Editing a minibinder against a Hoylesella DUF1573 protein

The target is a DUF1573 domain-containing protein from Hoylesella.

Target sequence: MSCGRGQKPVANAQTTVKFYMTDHDFGTYAERESKTCSFVFRNEGSKPLVISRAEADCGCTTVAFPKRPIAPGKKDSLIITYDGNGFTPGAYRKWITVQTNGADTAIMLTIRGRYEPID

Starting binder sequence: SAYLSPEEREKERRDIAAYRRIAALMESGKTMDEVMQELPDDDVIVYTEFNSLQTEREQEEYIAKVENPELRKAMEEFWRAYKKVLEREQ

Here is the predicted structure of the unmutated complex.
Amino acid sequence: MSCGRGQKPVANAQTTVKFYMTDHDFGTYAERESKTCSFVFRNEGSKPLVISRAEADCGCTTVAFPKRPIAPGKKDSLIITYDGNGFTPGAYRKWITVQTNGADTAIMLTIRGRYEPID
Amino acid sequence: SAYLSPEEREKERRDIAAYRRIAALMESGKTMDEVMQELPDDDVIVYTEFNSLQTEREQEEYIAKVENPELRKAMEEFWRAYKKVLEREQ
Repeated sequence: MSCGRGQKPVANAQTTVKFYMTDHDFGTYAERESKTCSFVFRNEGSKPLVISRAEADCGCTTVAFPKRPIAPGKKDSLIITYDGNGFTPGAYRKWITVQTNGADTAIMLTIRGRYEPID
Repeated sequence: SAYLSPEEREKERRDIAAYRRIAALMESGKTMDEVMQELPDDDVIVYTEFNSLQTEREQEEYIAKVENPELRKAMEEFWRAYKKVLEREQ
């Protein structure tokens, strides 16, 4: 029986990131308020994970992300705040593009909801 | 009124177990970060779905509307444990 004694070198300095959820539905709500959610992720690789960029498709959506590297095996989260975009009634959907030093080229997160004020 | 599908009933059973495990971990005196780091992947999903409700009012309303009493009780136990962790971190 031969065990693979030589570890295959990791060909790059990249790692692997897992997002536990990539879509969040705020549902239907009547309150005139900002909406916030989090997207938890884990560094599943053997190298530090760096988020280099996390941007929403509109200025109505703020993305807060850890600036420090995330150690192998550790979890952290992105915090997404939707400001209401002028509080126009109806359904909305916003996209967040996340870039990391992981194996995936880009990660797409989605938030959505429906604002239905009660008169 | 609609019956839960077999898949929905199984999800409820898994959720009950998940909330109980999360509550027990929170009751062990750990910080929120320590709890998150120790959760199995399936439990992280359950926690994340609940915590996506952003206000205490929304979270309490969600628990109150749960029809399955065993699930509601597990969620109430989790909610109490969660608030204790937040208080310790003040």

All structures and effects on binding described here are computed predictions, and none has been measured.

1. What happens when the binder carries lysine in place of both Arg57 and Glu58? The pair is predicted to impair binding, so the start remains the running best. Arg57 has no steady contact, while Glu58 forms a salt bridge with target Lys35 and lies near target Glu33. The variant cannot be placed reliably on the target. Repulsion from Lys35 may contribute, but the two edits cannot be judged separately.

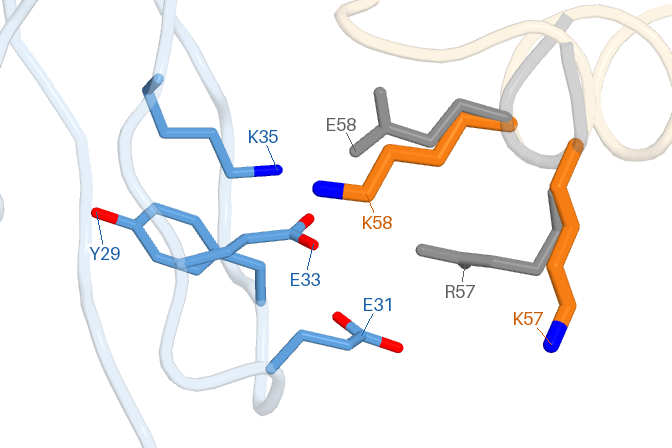
Lysine in place of binder Arg57 and Glu58, overlaid on the earlier pose, with old side chains gray, new ones orange and target Tyr29, Glu31, Glu33 and Lys35 blue. Each close-up shows one of several predicted models, with close polar atoms joined by dashes; only those that persist from model to model count as bonds in the text.

2. What about tyrosine in place of binder Glu58? It is predicted to be harmless but brings no gain, and is not kept. Tyrosine only grazes target Glu31, and binder Gln54 loses its contacts with target Ser34 and Lys35. Relief from the like charge of target Glu33 may offset the lost salt bridge.

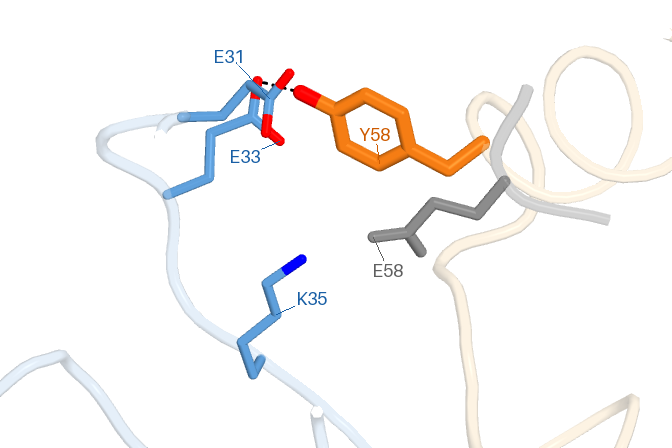
Tyrosine in place of binder Glu58, with target Glu31, Glu33 and Lys35.

3. How does tyrosine in place of Trp79, in the binder's fifth helix, fare? It comes out far ahead in the prediction and gives the new running best. Neither ring touches the target steadily. Binder Met36 gains packing against target Lys75, but the contacts do not explain so large an effect.

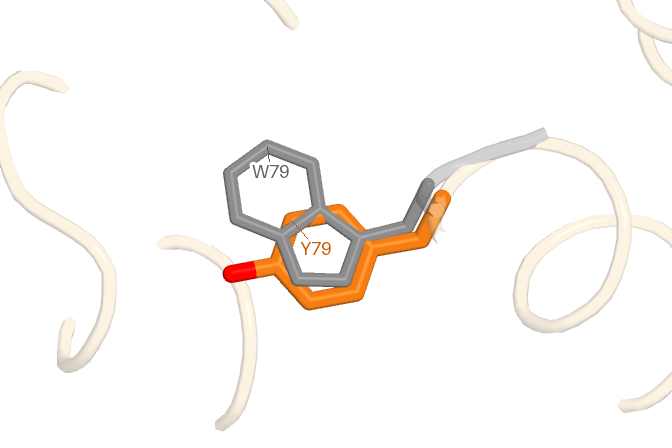
Tyrosine in place of binder Trp79, with no target residue near enough to draw.

4. What does glutamate in place of Asp41, in the binder's third helix, do? The calculation strongly disfavors it. Both acids form a salt bridge with target Lys18 and rest against target Tyr20, but here only aspartate hydrogen-bonds to that tyrosine. Binder Gln54 also loses its hydrogen bonds to the backbone of target Ser34 and Thr36, so the extra length may shift the binder.

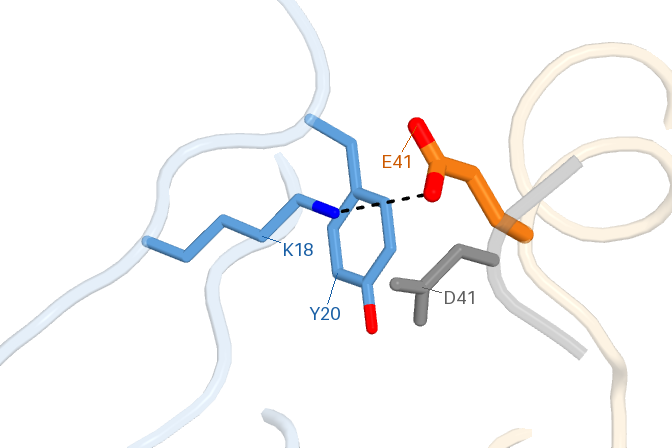
Glutamate in place of binder Asp41, with target Lys18 and Tyr20.

5. How does the binder respond to asparagine in place of Glu58, in its fourth helix? This is predicted to be very harmful. The neutral amide gives up the salt bridge to target Lys35 and finds no steady partner, while binder Gln54 loses touch with target Ser34 and Lys35. Tyrosine has similar losses at no predicted cost in the starting design, so these contacts cannot be the whole explanation.

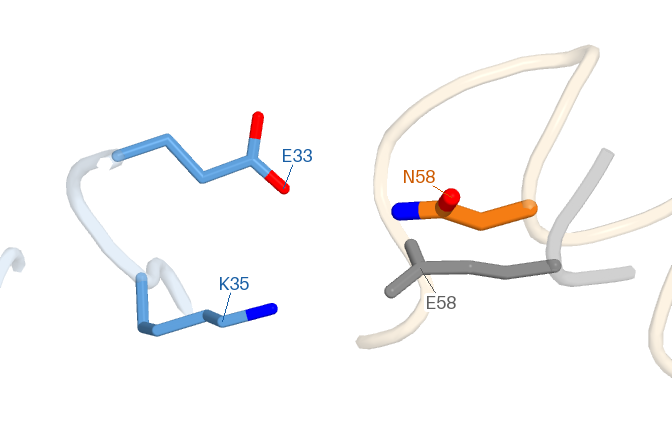
Asparagine in place of binder Glu58, with target Glu33 and Lys35.

6. What follows from leucine in place of Val44, in the binder's third helix? The variant falls far behind in the prediction. Valine nestles among target Tyr20, Val40 and Lys75, whereas leucine yields no dependable bound arrangement. Both are hydrophobic, which suggests that size or shape matters in this space.

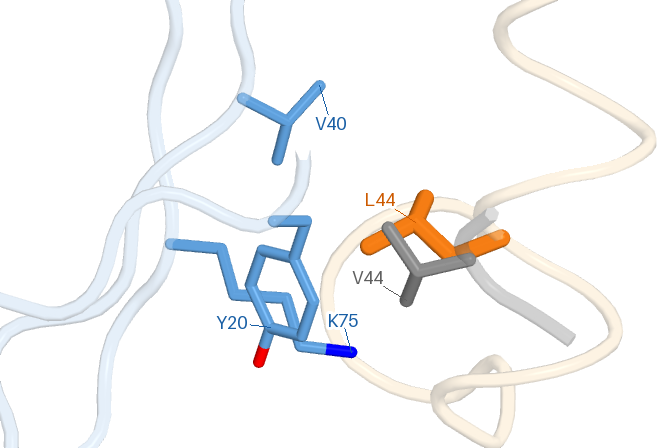
Leucine in place of binder Val44, with target Tyr20, Val40 and Lys75.

7. What if the binder takes leucine in place of Met36, in its second helix, and asparagine in place of Gln54, in a loop? Together they are predicted to improve binding, and both enter the running best. Like methionine, leucine lies against target Val40 and Lys75 and hydrogen-bonds to Lys75 through its own backbone. Asparagine keeps the packing on target Lys35 and the hydrogen bond to the backbone of target Thr36, but drops the packing on Thr36 and the bond to target Ser34. Binder Gln37 also parts from target Lys74. The contacts do not explain the gain, and neither edit can take sole credit.

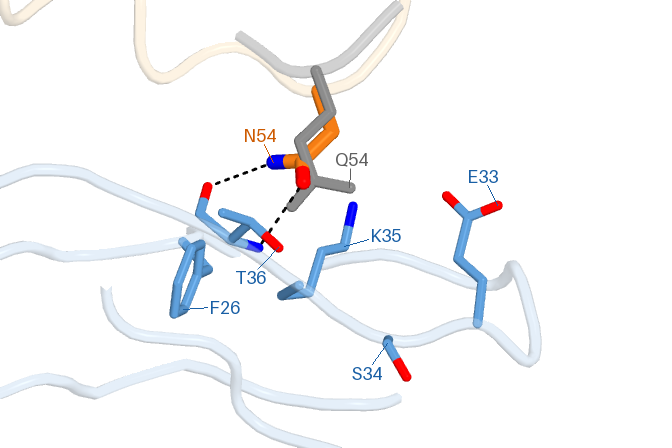
Asparagine in place of binder Gln54, with target Phe26, Glu33, Ser34, Lys35 and Thr36.

8. How does glutamate in place of binder Asp41 do in this new setting? It is again predicted to be harmful, though less severely than in step 4. This time it retains aspartate's contacts and adds a salt bridge to target Arg42, while binder Arg57 reaches target Glu31 and Glu33. However, the backbone of binder Leu39 loses its hydrogen bond to target Lys75. In both settings, the longer acid seems to disturb bonds elsewhere.

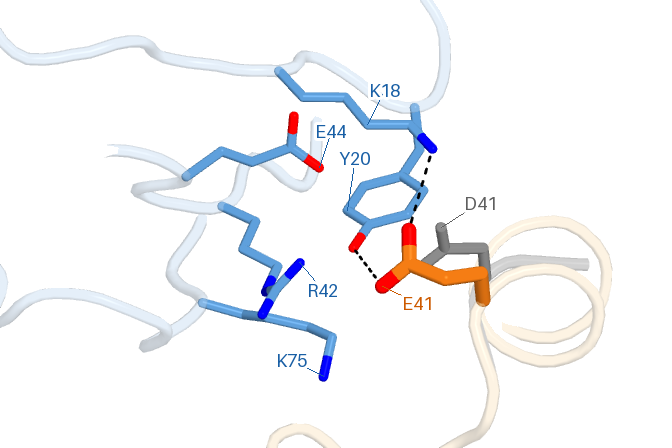
Glutamate in place of binder Asp41, with target Lys18, Tyr20, Arg42, Glu44 and Lys75.

9. What is the effect of alanine in place of Leu39, in a binder loop? The prediction is about level, and the running best keeps leucine. This position hydrogen-bonds to target Lys75 through its backbone, which alanine also does, so the larger side chain appears to add little.

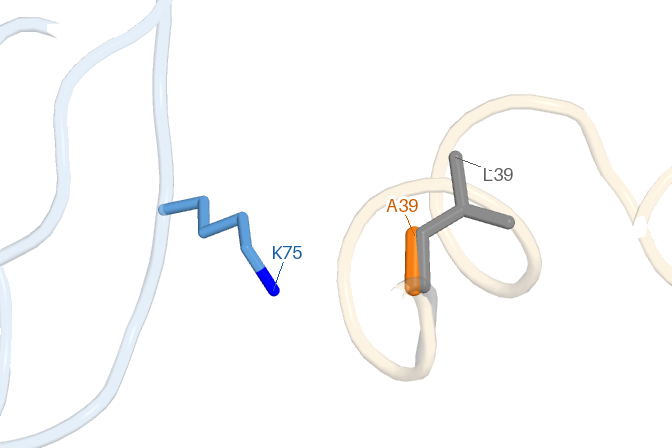
Alanine in place of binder Leu39, with target Lys75.

10. Where does lysine in place of binder Leu36 lead? It is disfavored by the calculation. The backbone hydrogen bond to target Lys75 survives and a bond to target Ser77 appears, but the packing against target Val40 and Lys75 goes. The new polar contact seems a poor trade for a nonpolar fit.

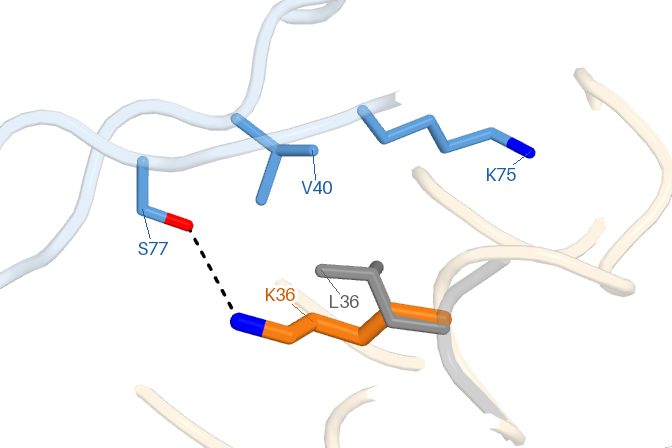
Lysine in place of binder Leu36, with target Val40, Lys75 and Ser77.

11. And methionine in place of Gln37, in the binder's second helix? It is predicted to impair binding greatly. Glutamine lies against target Lys75 and hydrogen-bonds with it through both backbone and side chain. With methionine, the binder's placement becomes uncertain, plausibly because the side chain has no amide to offer the backbone of Lys75.

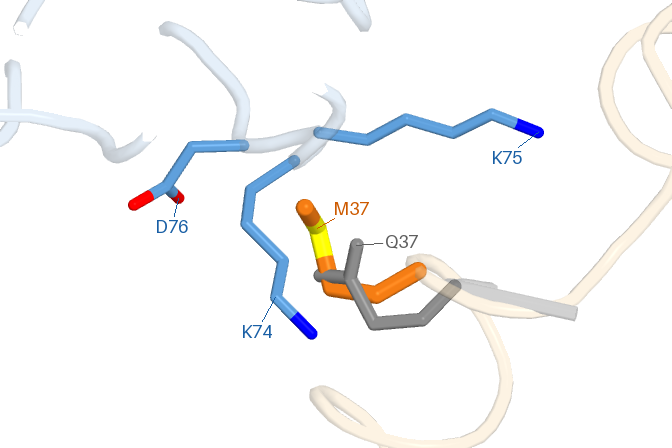
Methionine in place of binder Gln37, with target Lys74, Lys75 and Asp76.

12. What comes of asparagine in place of Ser52, in the binder's third helix? The edit is predicted to be helpful and joins the running best. Asparagine preserves serine's packing on target Cys37 and its hydrogen bond to the backbone of target Ser38, and also touches target His24. That extra reach from a still polar side chain probably accounts for the gain.

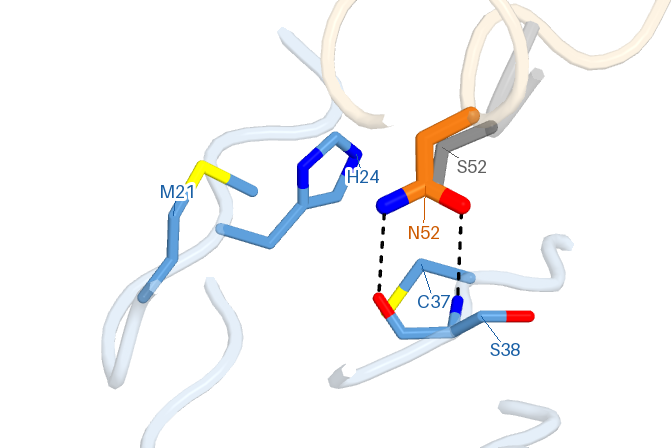
Asparagine in place of binder Ser52, with target Met21, His24, Cys37 and Ser38.

13. How does the binder fare with methionine in place of Leu36 and alanine in place of Ile45? It comes out behind in the prediction. Methionine makes the same contacts as leucine. In the third helix, alanine touches target Met21 where isoleucine meets target Tyr20, and binder Glu49 loses its contact with Met21. Poorer packing there is a plausible cause, though neither edit is tested alone.

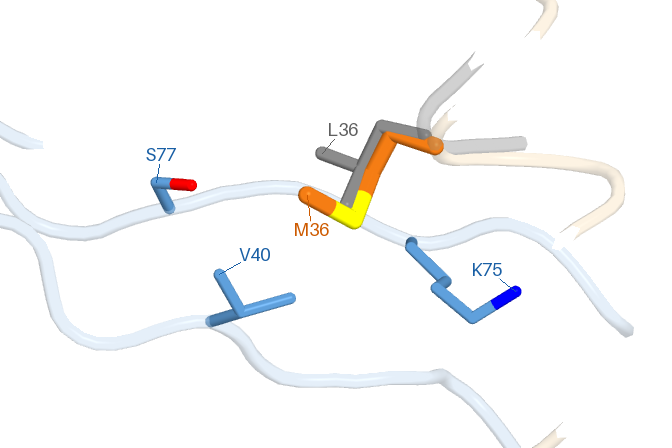
Methionine in place of binder Leu36, with target Val40, Lys75 and Ser77.

14. What about leucine in place of binder Asp41? It is heavily disfavored by the calculation, which finds no convincing complex. Leucine removes a like charge near target Glu44, but can supply neither the salt bridge to target Lys18 nor the hydrogen bond to target Tyr20. Taken with the glutamate steps, this points to a preference for a short acid.

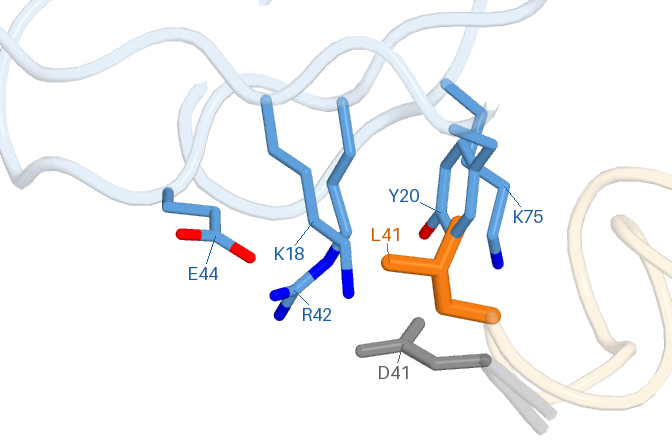
Leucine in place of binder Asp41, overlaid on the earlier pose, with target Lys18, Tyr20, Arg42, Glu44 and Lys75.

15. What does aspartate in place of binder Leu36 bring? It is predicted to be very harmful. The backbone bond to target Lys75 remains, and binder Asn52 gains a hydrogen bond to target Ser38, but the packing on target Val40 and Lys75 disappears. Since either charge is disfavored here, the site probably calls for a hydrophobic side chain.

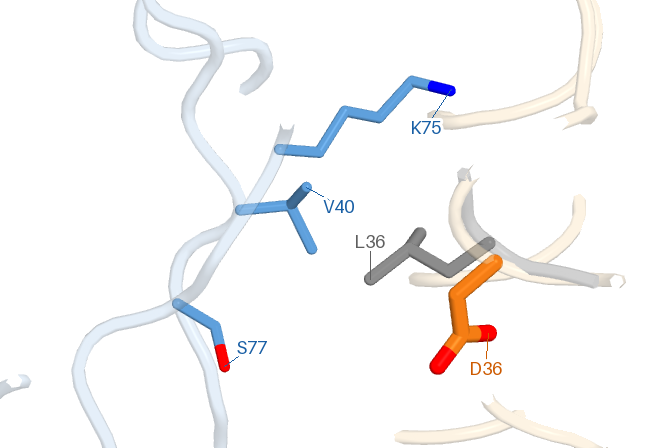
Aspartate in place of binder Leu36, with target Val40, Lys75 and Ser77.

16. What if the binder has tyrosine in place of Val44 and threonine in place of Asn52? The pair lands far behind in the prediction, with no trustworthy placement on the target. Tyrosine may crowd valine's space among target Tyr20, Val40 and Lys75, and threonine may lack asparagine's reach to target His24. The share of each is unknown.

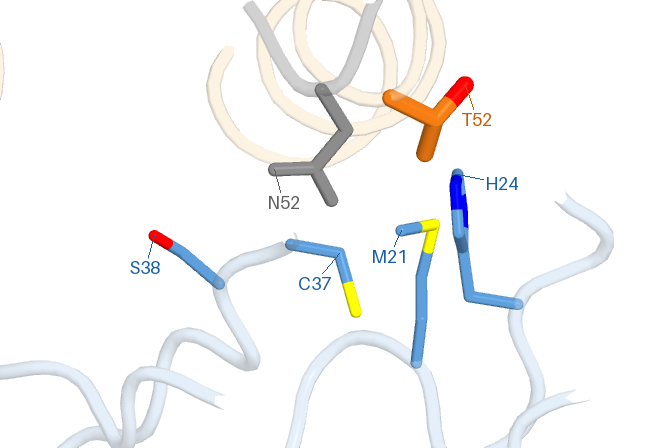
Threonine in place of binder Asn52, overlaid on the earlier pose, with target Met21, His24, Cys37 and Ser38.

The best design overall comes from step 12 and is far ahead of the start in the prediction. It carries leucine in place of Met36, asparagine in place of both Ser52 and Gln54, and tyrosine in place of Trp79.

Final binder sequence: SAYLSPEEREKERRDIAAYRRIAALMESGKTMDEVLQELPDDDVIVYTEFNNLNTEREQEEYIAKVENPELRKAMEEFYRAYKKVLEREQ

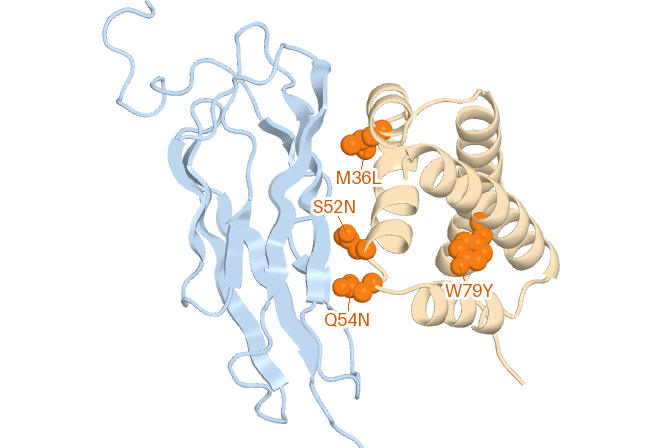
The whole final complex, with the target pale blue, the binder pale orange and side chains that differ from the start as orange spheres.

The predictions favor a binder with hydrophobic side chains against target Tyr20, Val40 and Lys75, supplied here by Leu36, a compact Val44 and Ile45. Beside them, the binder does best with a short acid, Asp41, for target Lys18 and Tyr20, and an amide, Gln37, for the backbone of target Lys75. Binder position 39 contributes through its backbone and tolerates alanine.

Farther along, binder Thr48 and Glu49 cover target Met21, and the favored binder Asn52 reaches target His24, Cys37 and Ser38. Binder Asn54, tested only together with Leu36, meets target Lys35 and Thr36, while binder Glu58 pairs with Lys35. Away from the interface, tyrosine is strongly favored over tryptophan at binder position 79, for unclear reasons.

On the binder, the predictions advise against charge at position 36, methionine at 37, a longer acid or a nonpolar residue at 41, added bulk at 44 and asparagine at 58.